A lone tryptophan sits in a loop of our target, a DUF3316 domain-containing protein from Photobacterium. Around it lie polar and charged side chains, while the target's N-terminal helix adds a greasy stretch of phenylalanines and leucines. We start with a three-helix minibinder of 73 residues that touches both regions. Every structure and binding outcome here is computed, not measured.

Target sequence: MKKIFLATLIFLFSSSIFAQNIGNNSDRLGDKQLKTAVMQDKSAAVVAGNNIRDNLDTLNSLELSKKLNIWRNTYNSTKLKNTSMTIDELYAQNGTVSYQAIVNVRYQYTVRESNK

Starting binder: SDEALERLYENSDVFVEELIRIIEEEGESYESLFDDFEDEAEEALGNDEERIQEALDFMQYLLLRADEIIESQ

Here is the predicted structure of the unmutated complex.
């Protein structure tokens, strides 16, 4: 099944009907927040937040696009610009304090613009 | 044309469904599928770099959609 599927897709792009779009790629910038679980220990929240940042650094463009919910971007175009982290303190009604790390992600990708 | 490409994306559900079947039933990894597709596209489309890029963009889109559906199940 894989071989036939891949050949079918490639056949679709071999048609001269698709040969027209030489348009420009356009850069996009984005921001996203990724949050850890709520934790009782502040240092655990910091560790969890830094684990998110470390994981982001290991992702290829496809994995990064999935993590950042980016659709219809050009192949292999999604890149991290930087990350930063803040820690939120959460006060419960019973007086306990818990913590959640917020990782702020700045990223870029490209999209194909249509010719006008 | 831009119109033909957009129709392909708008009517991509059948390709996404078949891709999911390949991943789940045949045990193919996303990386293996994409690498195989890239190799075959370069071989079949030759030096038509624009067409190759369009094919790779579409395959990436299909893989992203397939993965979202699989993880939501």
């Amino acid at each position: 099944m894989k071989k036939i599927f891949l050949a079918t897709l490639i056949f679709l792009f071999s048609s001269s009907i698709f040969a027209q779009n030489i348009g420009n790629n356009s850069d996009r910038l984005g921001d996203k927040q990724l949050k850890t679980a709520v934790m009782q220990d502040k240092s655990a929240a910091v560790v969890a937040g830094n684990n998110i940042r470390d994981n982001l650094d290991t992702l290829n463009s496809l994995e990064l696009s999935k993590k950042l919910n980016i659709w219809r971007n050009t192949y292999n175009s999604t890149k991290l610009k930087n990350t930063s982290m803040t820690i939120d303190e959460l006060y419960a009604q019973n007086g306990t304090v818990s913590y959640q790390a917020i990782v702020n992600v700045r990223y870029q990708y490209t999209v194909r613009e249509s010719n006008k | 044309s831009d119109e033909a490409l957009e129709r392909l994306y708008e009517n991509s559900d059948v390709f996404v469904e078949e891709l999911i079947r390949i991943i789940e039933e045949e045990g193919e990894s996303y990386e293996s599928l994409f690498d195989d597709f890239e190799d075959e596209a370069e071989e079949a489309l030759g030096n038509d770099e624009e067409r190759i890029q369009e094919a790779l963009d579409f395959m990436q889109y299909l893989l992203l959609r397939a993965d979202e559906i699989i993880e939501s199940q």

Each variant changes the binder and is compared with the parent sequence, the best design up to that point.

The first variant is I22F/E68S. In helix 1, I22 rests against the target's M1, K2 and F5, and in helix 3, E68 leans on that target tryptophan, W71. Predicted binding is essentially unchanged, so the parent stays. Both replacements keep the same partners, suggesting that the larger ring finds nothing extra to grip.

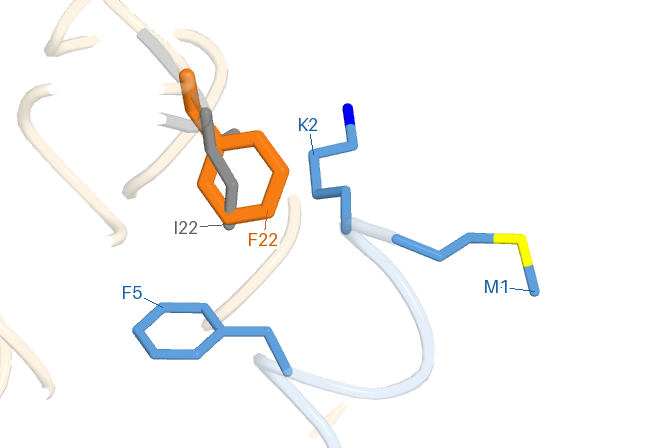
I22F beside target M1, K2 and F5, with the old side chain gray, the new one orange and target residues blue. These views use one predicted model apiece and draw its polar contacts as dashes; the discussion ignores those that don't recur across predictions.

Y9R/L62I replaces a helix 1 tyrosine lying against target R72 and a helix 3 leucine touching target L9. The pair comes out about level in the prediction. Both contacts survive, although the new arginine puts a positive charge beside target R72. Any repulsion appears to be small or offset.

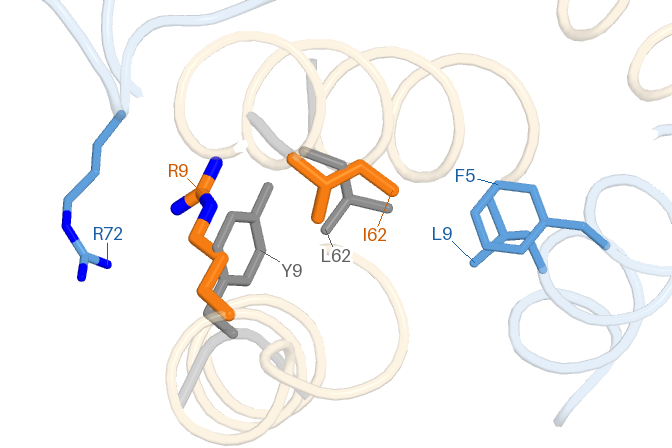
Y9R and L62I with target F5, L9 and R72.

In helix 2, F37I/A44F shrinks one side chain and enlarges another. F37 contacts the target's L6, L9 and I10, while A44 only grazes I10. Predicted binding holds steady. The isoleucine loses target L9 and the new phenylalanine settles against I10, so the changes may simply redistribute hydrophobic contact.

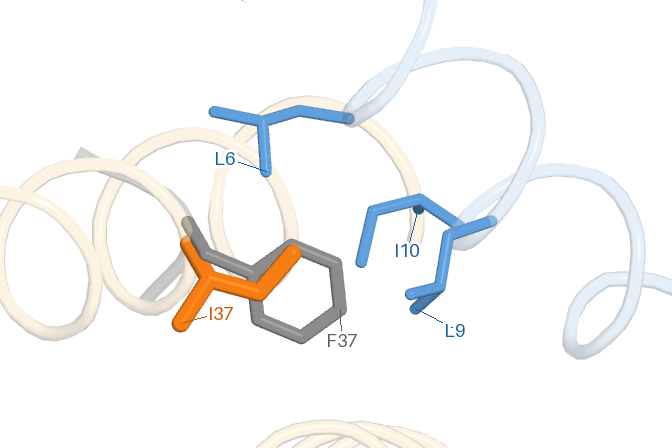
F37I with target L6, L9 and I10.

F34M changes a single helix 2 residue, whose ring sits against target Y75. Predicted binding is improved, and this becomes the parent sequence. Methionine keeps the Y75 contact, and others appear: binder Q60 also meets that tyrosine, binder M59 reaches target F5, and binder E54 hydrogen-bonds to target N21. A flexible chain in place of a rigid ring plausibly lets the surfaces settle together.

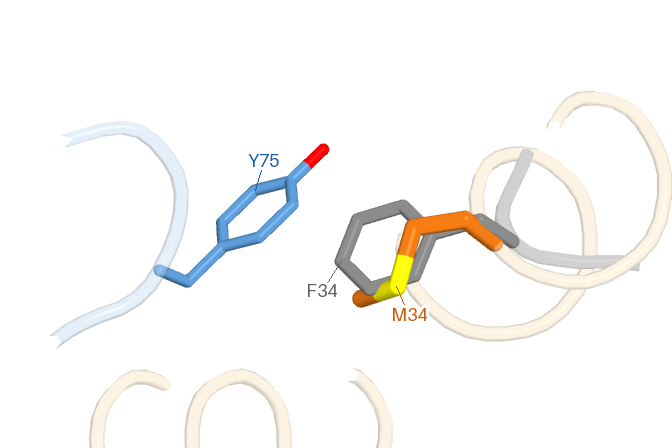
F34M next to target Y75.

E38K/D67S removes two acids. In helix 2, E38 hydrogen-bonds to target Y75, and in helix 3, D67 forms a salt bridge with target K66. The variant comes out ahead in the prediction, and both changes carry forward. The lysine lies against Y75 and the serine still touches K66, but the hydrogen bond and salt bridge are gone, so the contacts don't explain the gain. Making a very acidic binder less negative may help, though neither change can be credited alone.

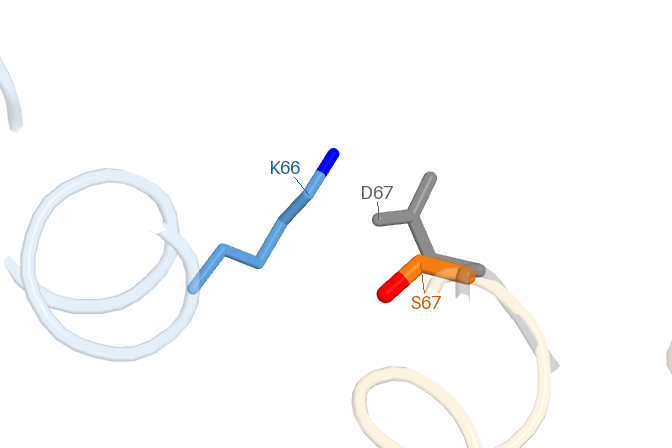
D67S next to target K66.

Next comes L5Y/E54V. L5, in helix 1, nestles against target F13 and F18, and E54, in helix 3, also touches F13. Predicted binding is about the same, and neither change is kept. The tyrosine gives up F13 but hydrogen-bonds to target R112, while the valine holds F13 and adds target I22. Gains and losses may cancel.

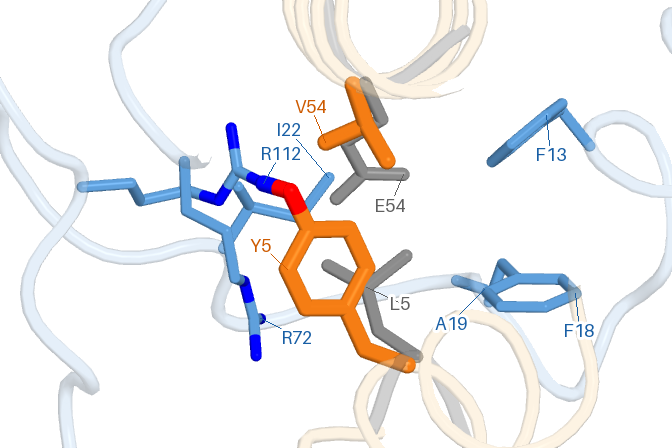
L5Y and E54V among target F13, F18, I22 and R112.

I22L/E50N revisits the binder's contact with target M1, K2 and F5, and also alters helix 3. There, E50 touches the target's own I22, hydrogen-bonds to its G23 backbone and pairs with its R112. The prediction shows no real difference. The leucine loses M1, and the asparagine only brushes target N21 and I22, which suggests that this salt bridge is dispensable.

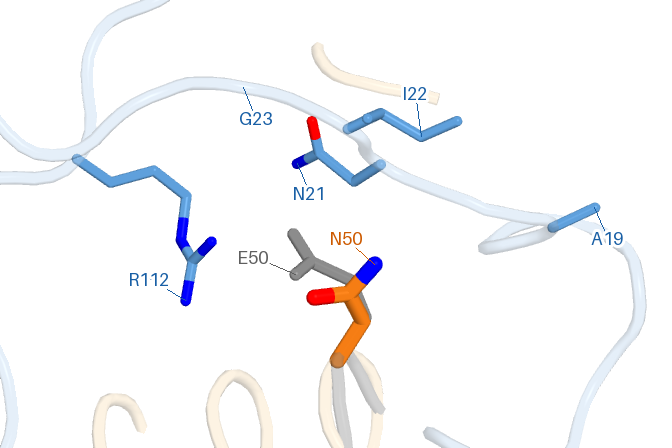
E50N with target N21, I22, G23 and R112.

Q53T/D57L changes neighboring turns of helix 3. Q53 skims target T74, Y75 and R112, while D57 sits against T74, hydrogen-bonds to the Y75 backbone and forms a salt bridge with R112. Predicted binding is sharply reduced, and the variant is dropped. The binder can no longer be placed reliably, so there are no new contacts to read. Leucine can make neither of the aspartate's polar interactions, making it the likelier cause, although Q53T could contribute.

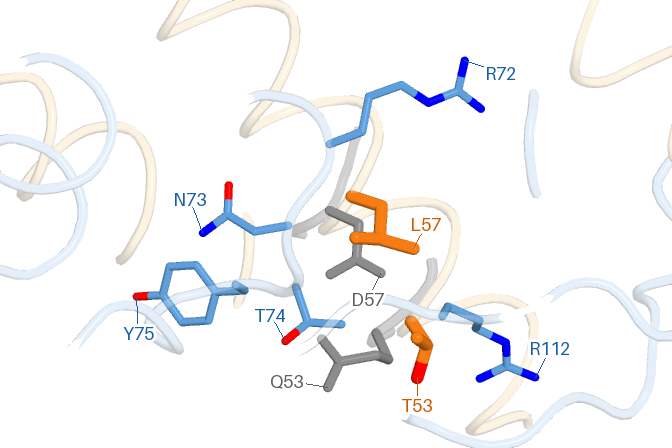
Q53T and D57L with target T74, Y75 and R112.

In E31N/E68R, the outgoing helix 2 glutamate hydrogen-bonds to target N60, and the one in helix 3 rests on target W71. Predicted binding is improved, and both changes join the parent sequence. The asparagine hydrogen-bonds to target N60 and E63, while the arginine keeps W71 and adds a hydrogen bond to target N69. In the starting design, binder E31 sits near the like charge of target E63, so a neutral amide plausibly turns repulsion into attraction. Either change could be responsible.

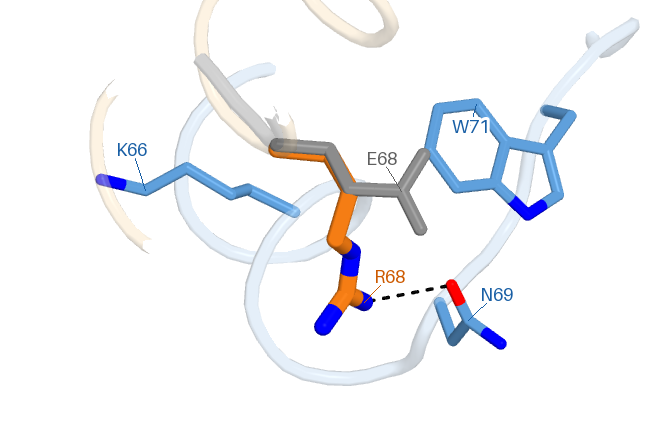
E68R with target K66, N69 and W71.

L19A/E40L trims a helix 1 leucine touching target F5 and replaces a helix 2 glutamate touching target L6. This leaves predicted binding unchanged. Both contacts persist, while binder A41 and L45 lose target I10, and binder E71 loses its salt bridge to target K66. A greasier partner for L6 might compensate for those losses.

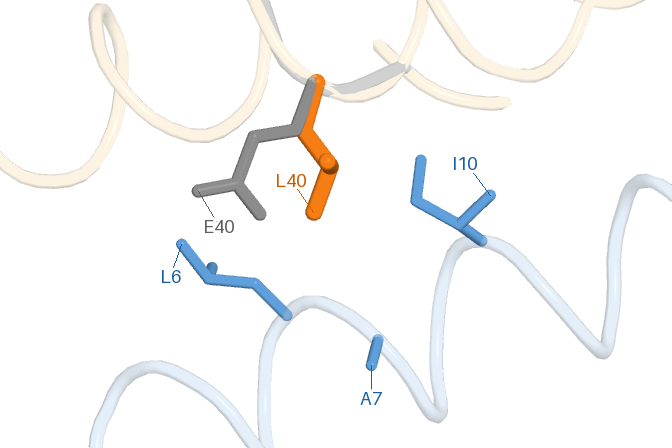
E40L with target L6, A7 and I10.

K38V/S67K returns to the binder residues lying against target Y75 and K66, respectively. It comes out behind in the prediction and is discarded. Both new side chains keep those partners, but position 67 now sets one lysine against another. Charge repulsion is a reasonable explanation, and valine's modest helix propensity at position 38 is another.

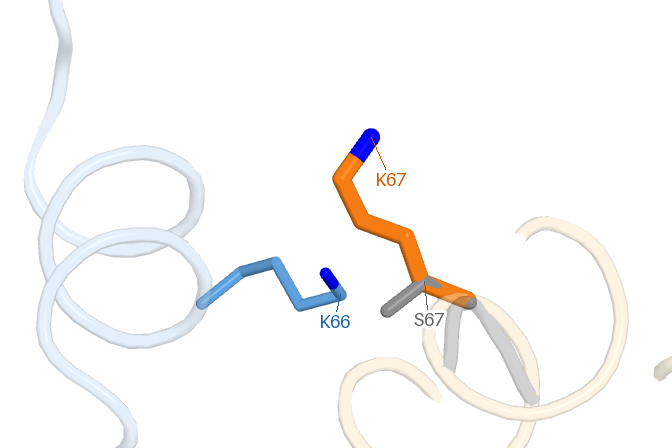
S67K next to target K66.

D2N neutralizes an acid in the binder's N-terminal loop that makes only glancing contact with target Q20. Predicted binding is unaffected. The asparagine just grazes target S114, so this position probably lies too far out on the rim to matter much.

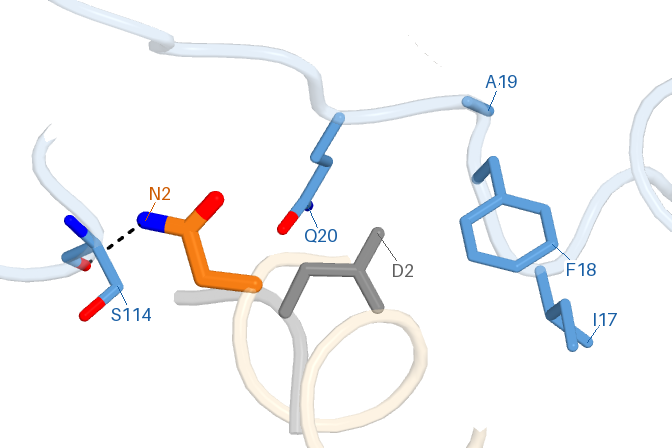
D2N with target F18, Q20 and S114.

E25V/N31Y pairs a helix 1 position that has no consistent target contact with the helix 2 asparagine bonded to target N60 and E63. Predicted binding is reduced, and the parent stands. The valine finds no steady partner either, while the tyrosine trades both hydrogen bonds for contact with target L62. Losing those bonds is the likely cost, though valine might also unsettle helix 1.

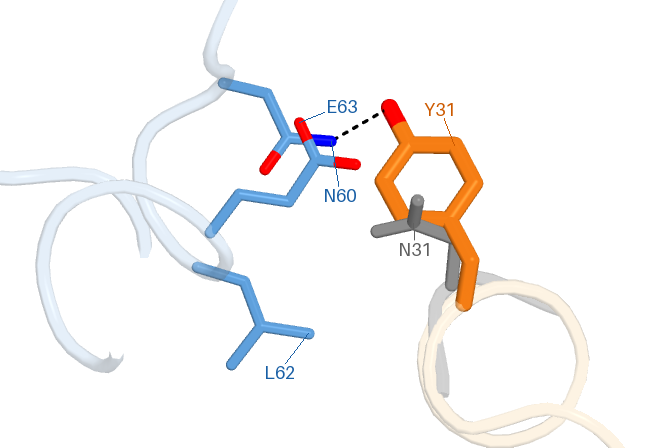
N31Y with target N60, L62 and E63.

Q53S/R68S puts two serines in helix 3. Q53 lightly touches target T74, Y75 and R112, and R68 hydrogen-bonds to target N69 while lying on W71. The variant roughly ties with its parent in the prediction. Binder S53 gains a hydrogen bond to R112, and binder S68 keeps W71 but loses N69. Either one bond replaces the other, or neither counts for much.

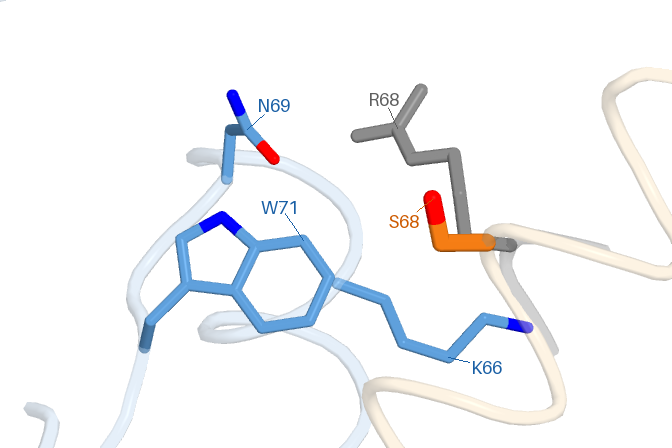
R68S with target K66, N69 and W71.

E6D shortens a helix 1 acid that forms a salt bridge with target R72. Predicted binding stays about where it was. The aspartate has no stable target contact, presumably for lack of reach, so this bridge seems to contribute little.

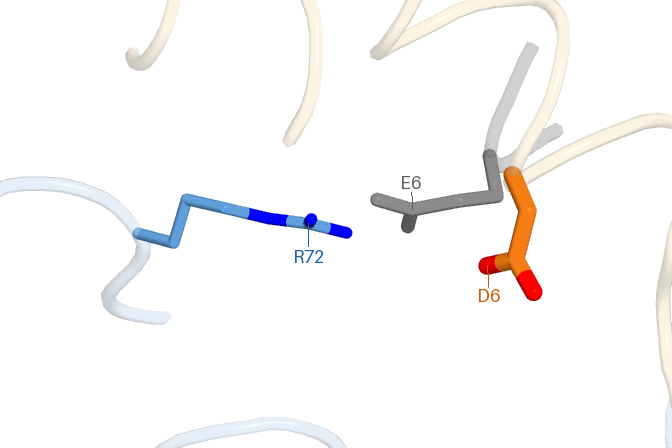
E6D near target R72.

With F15Y/R68A, a helix 1 ring set among target F5, L9 and L12 gains a hydroxyl, and the arginine contacting target N69 and W71 is cut back. Predicted binding is unchanged. The tyrosine keeps the ring's partners, and the alanine touches only W71. Losing N69 again carries no evident cost, hinting that E31N mattered more than E68R in their shared gain.

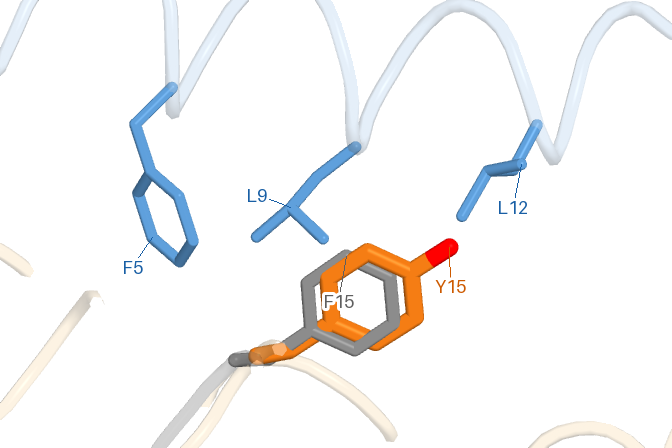
F15Y among target F5, L9 and L12.

Q53S now appears alone, shortening the glutamine at the edge of target T74, Y75 and R112. It comes out even with the parent in the prediction. The serine again hydrogen-bonds to R112 without apparent benefit, so it probably was not masking a penalty from R68S earlier.

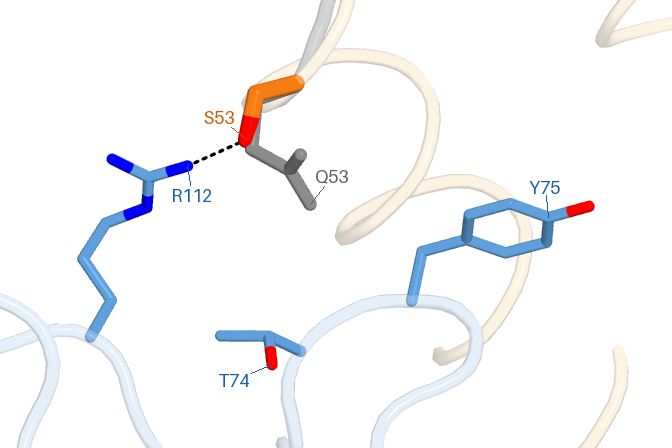
Q53S with target T74, Y75 and R112.

The best design is therefore E31N/F34M/E38K/D67S/E68R. Its interface is modelled with confidence, and its predicted binding is greatly improved over the start.

Final binder: SDEALERLYENSDVFVEELIRIIEEEGESYNSLMDDFKDEAEEALGNDEERIQEALDFMQYLLLRASRIIESQ

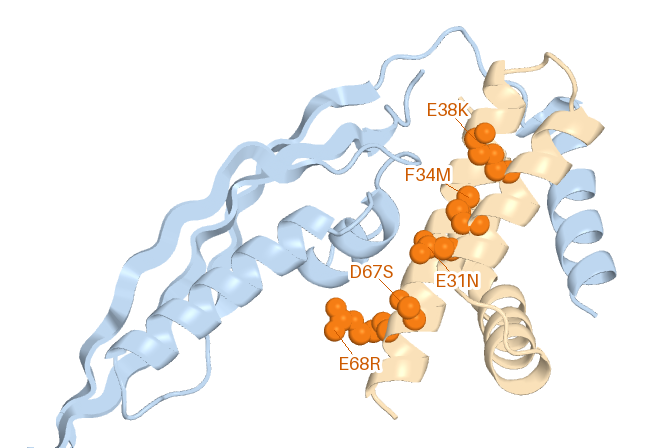
The final complex, with the target pale blue, the binder pale orange and the side chains of E31N/F34M/E38K/D67S/E68R as orange spheres.

So what does this target want? The predictions favor a hydrophobic face for its N-terminal helix, where binder L5, L8, F15, F37, L45, F58 and L62 cover a strip running from target F5 to F18. The hydrophobic and aromatic swaps tried on this face are tolerated but bring no gain. Beside target Y75, flexible methionine is preferred to phenylalanine at binder position 34, the only improvement traced to a single change.

On the polar side, the favored binder keeps D57, which links the target's Y75 backbone and R112, and Q60, which hydrogen-bonds along the same target loop as Y75 but was never varied. It also has a neutral hydrogen-bonding asparagine at 31, lysine at 38 and a small, uncharged serine at 67. The evidence for 31, 38, 57 and 67 comes from paired changes. Binder position 68, on target W71, accepts long and short side chains alike.

The predictions argue against variants that put a hydrophobic residue at binder position 57, a bulky aromatic at 31, or a lysine at 67 facing target K66. They also give little reason to chase every polar contact, since several salt bridges and hydrogen bonds come and go with predicted binding unchanged.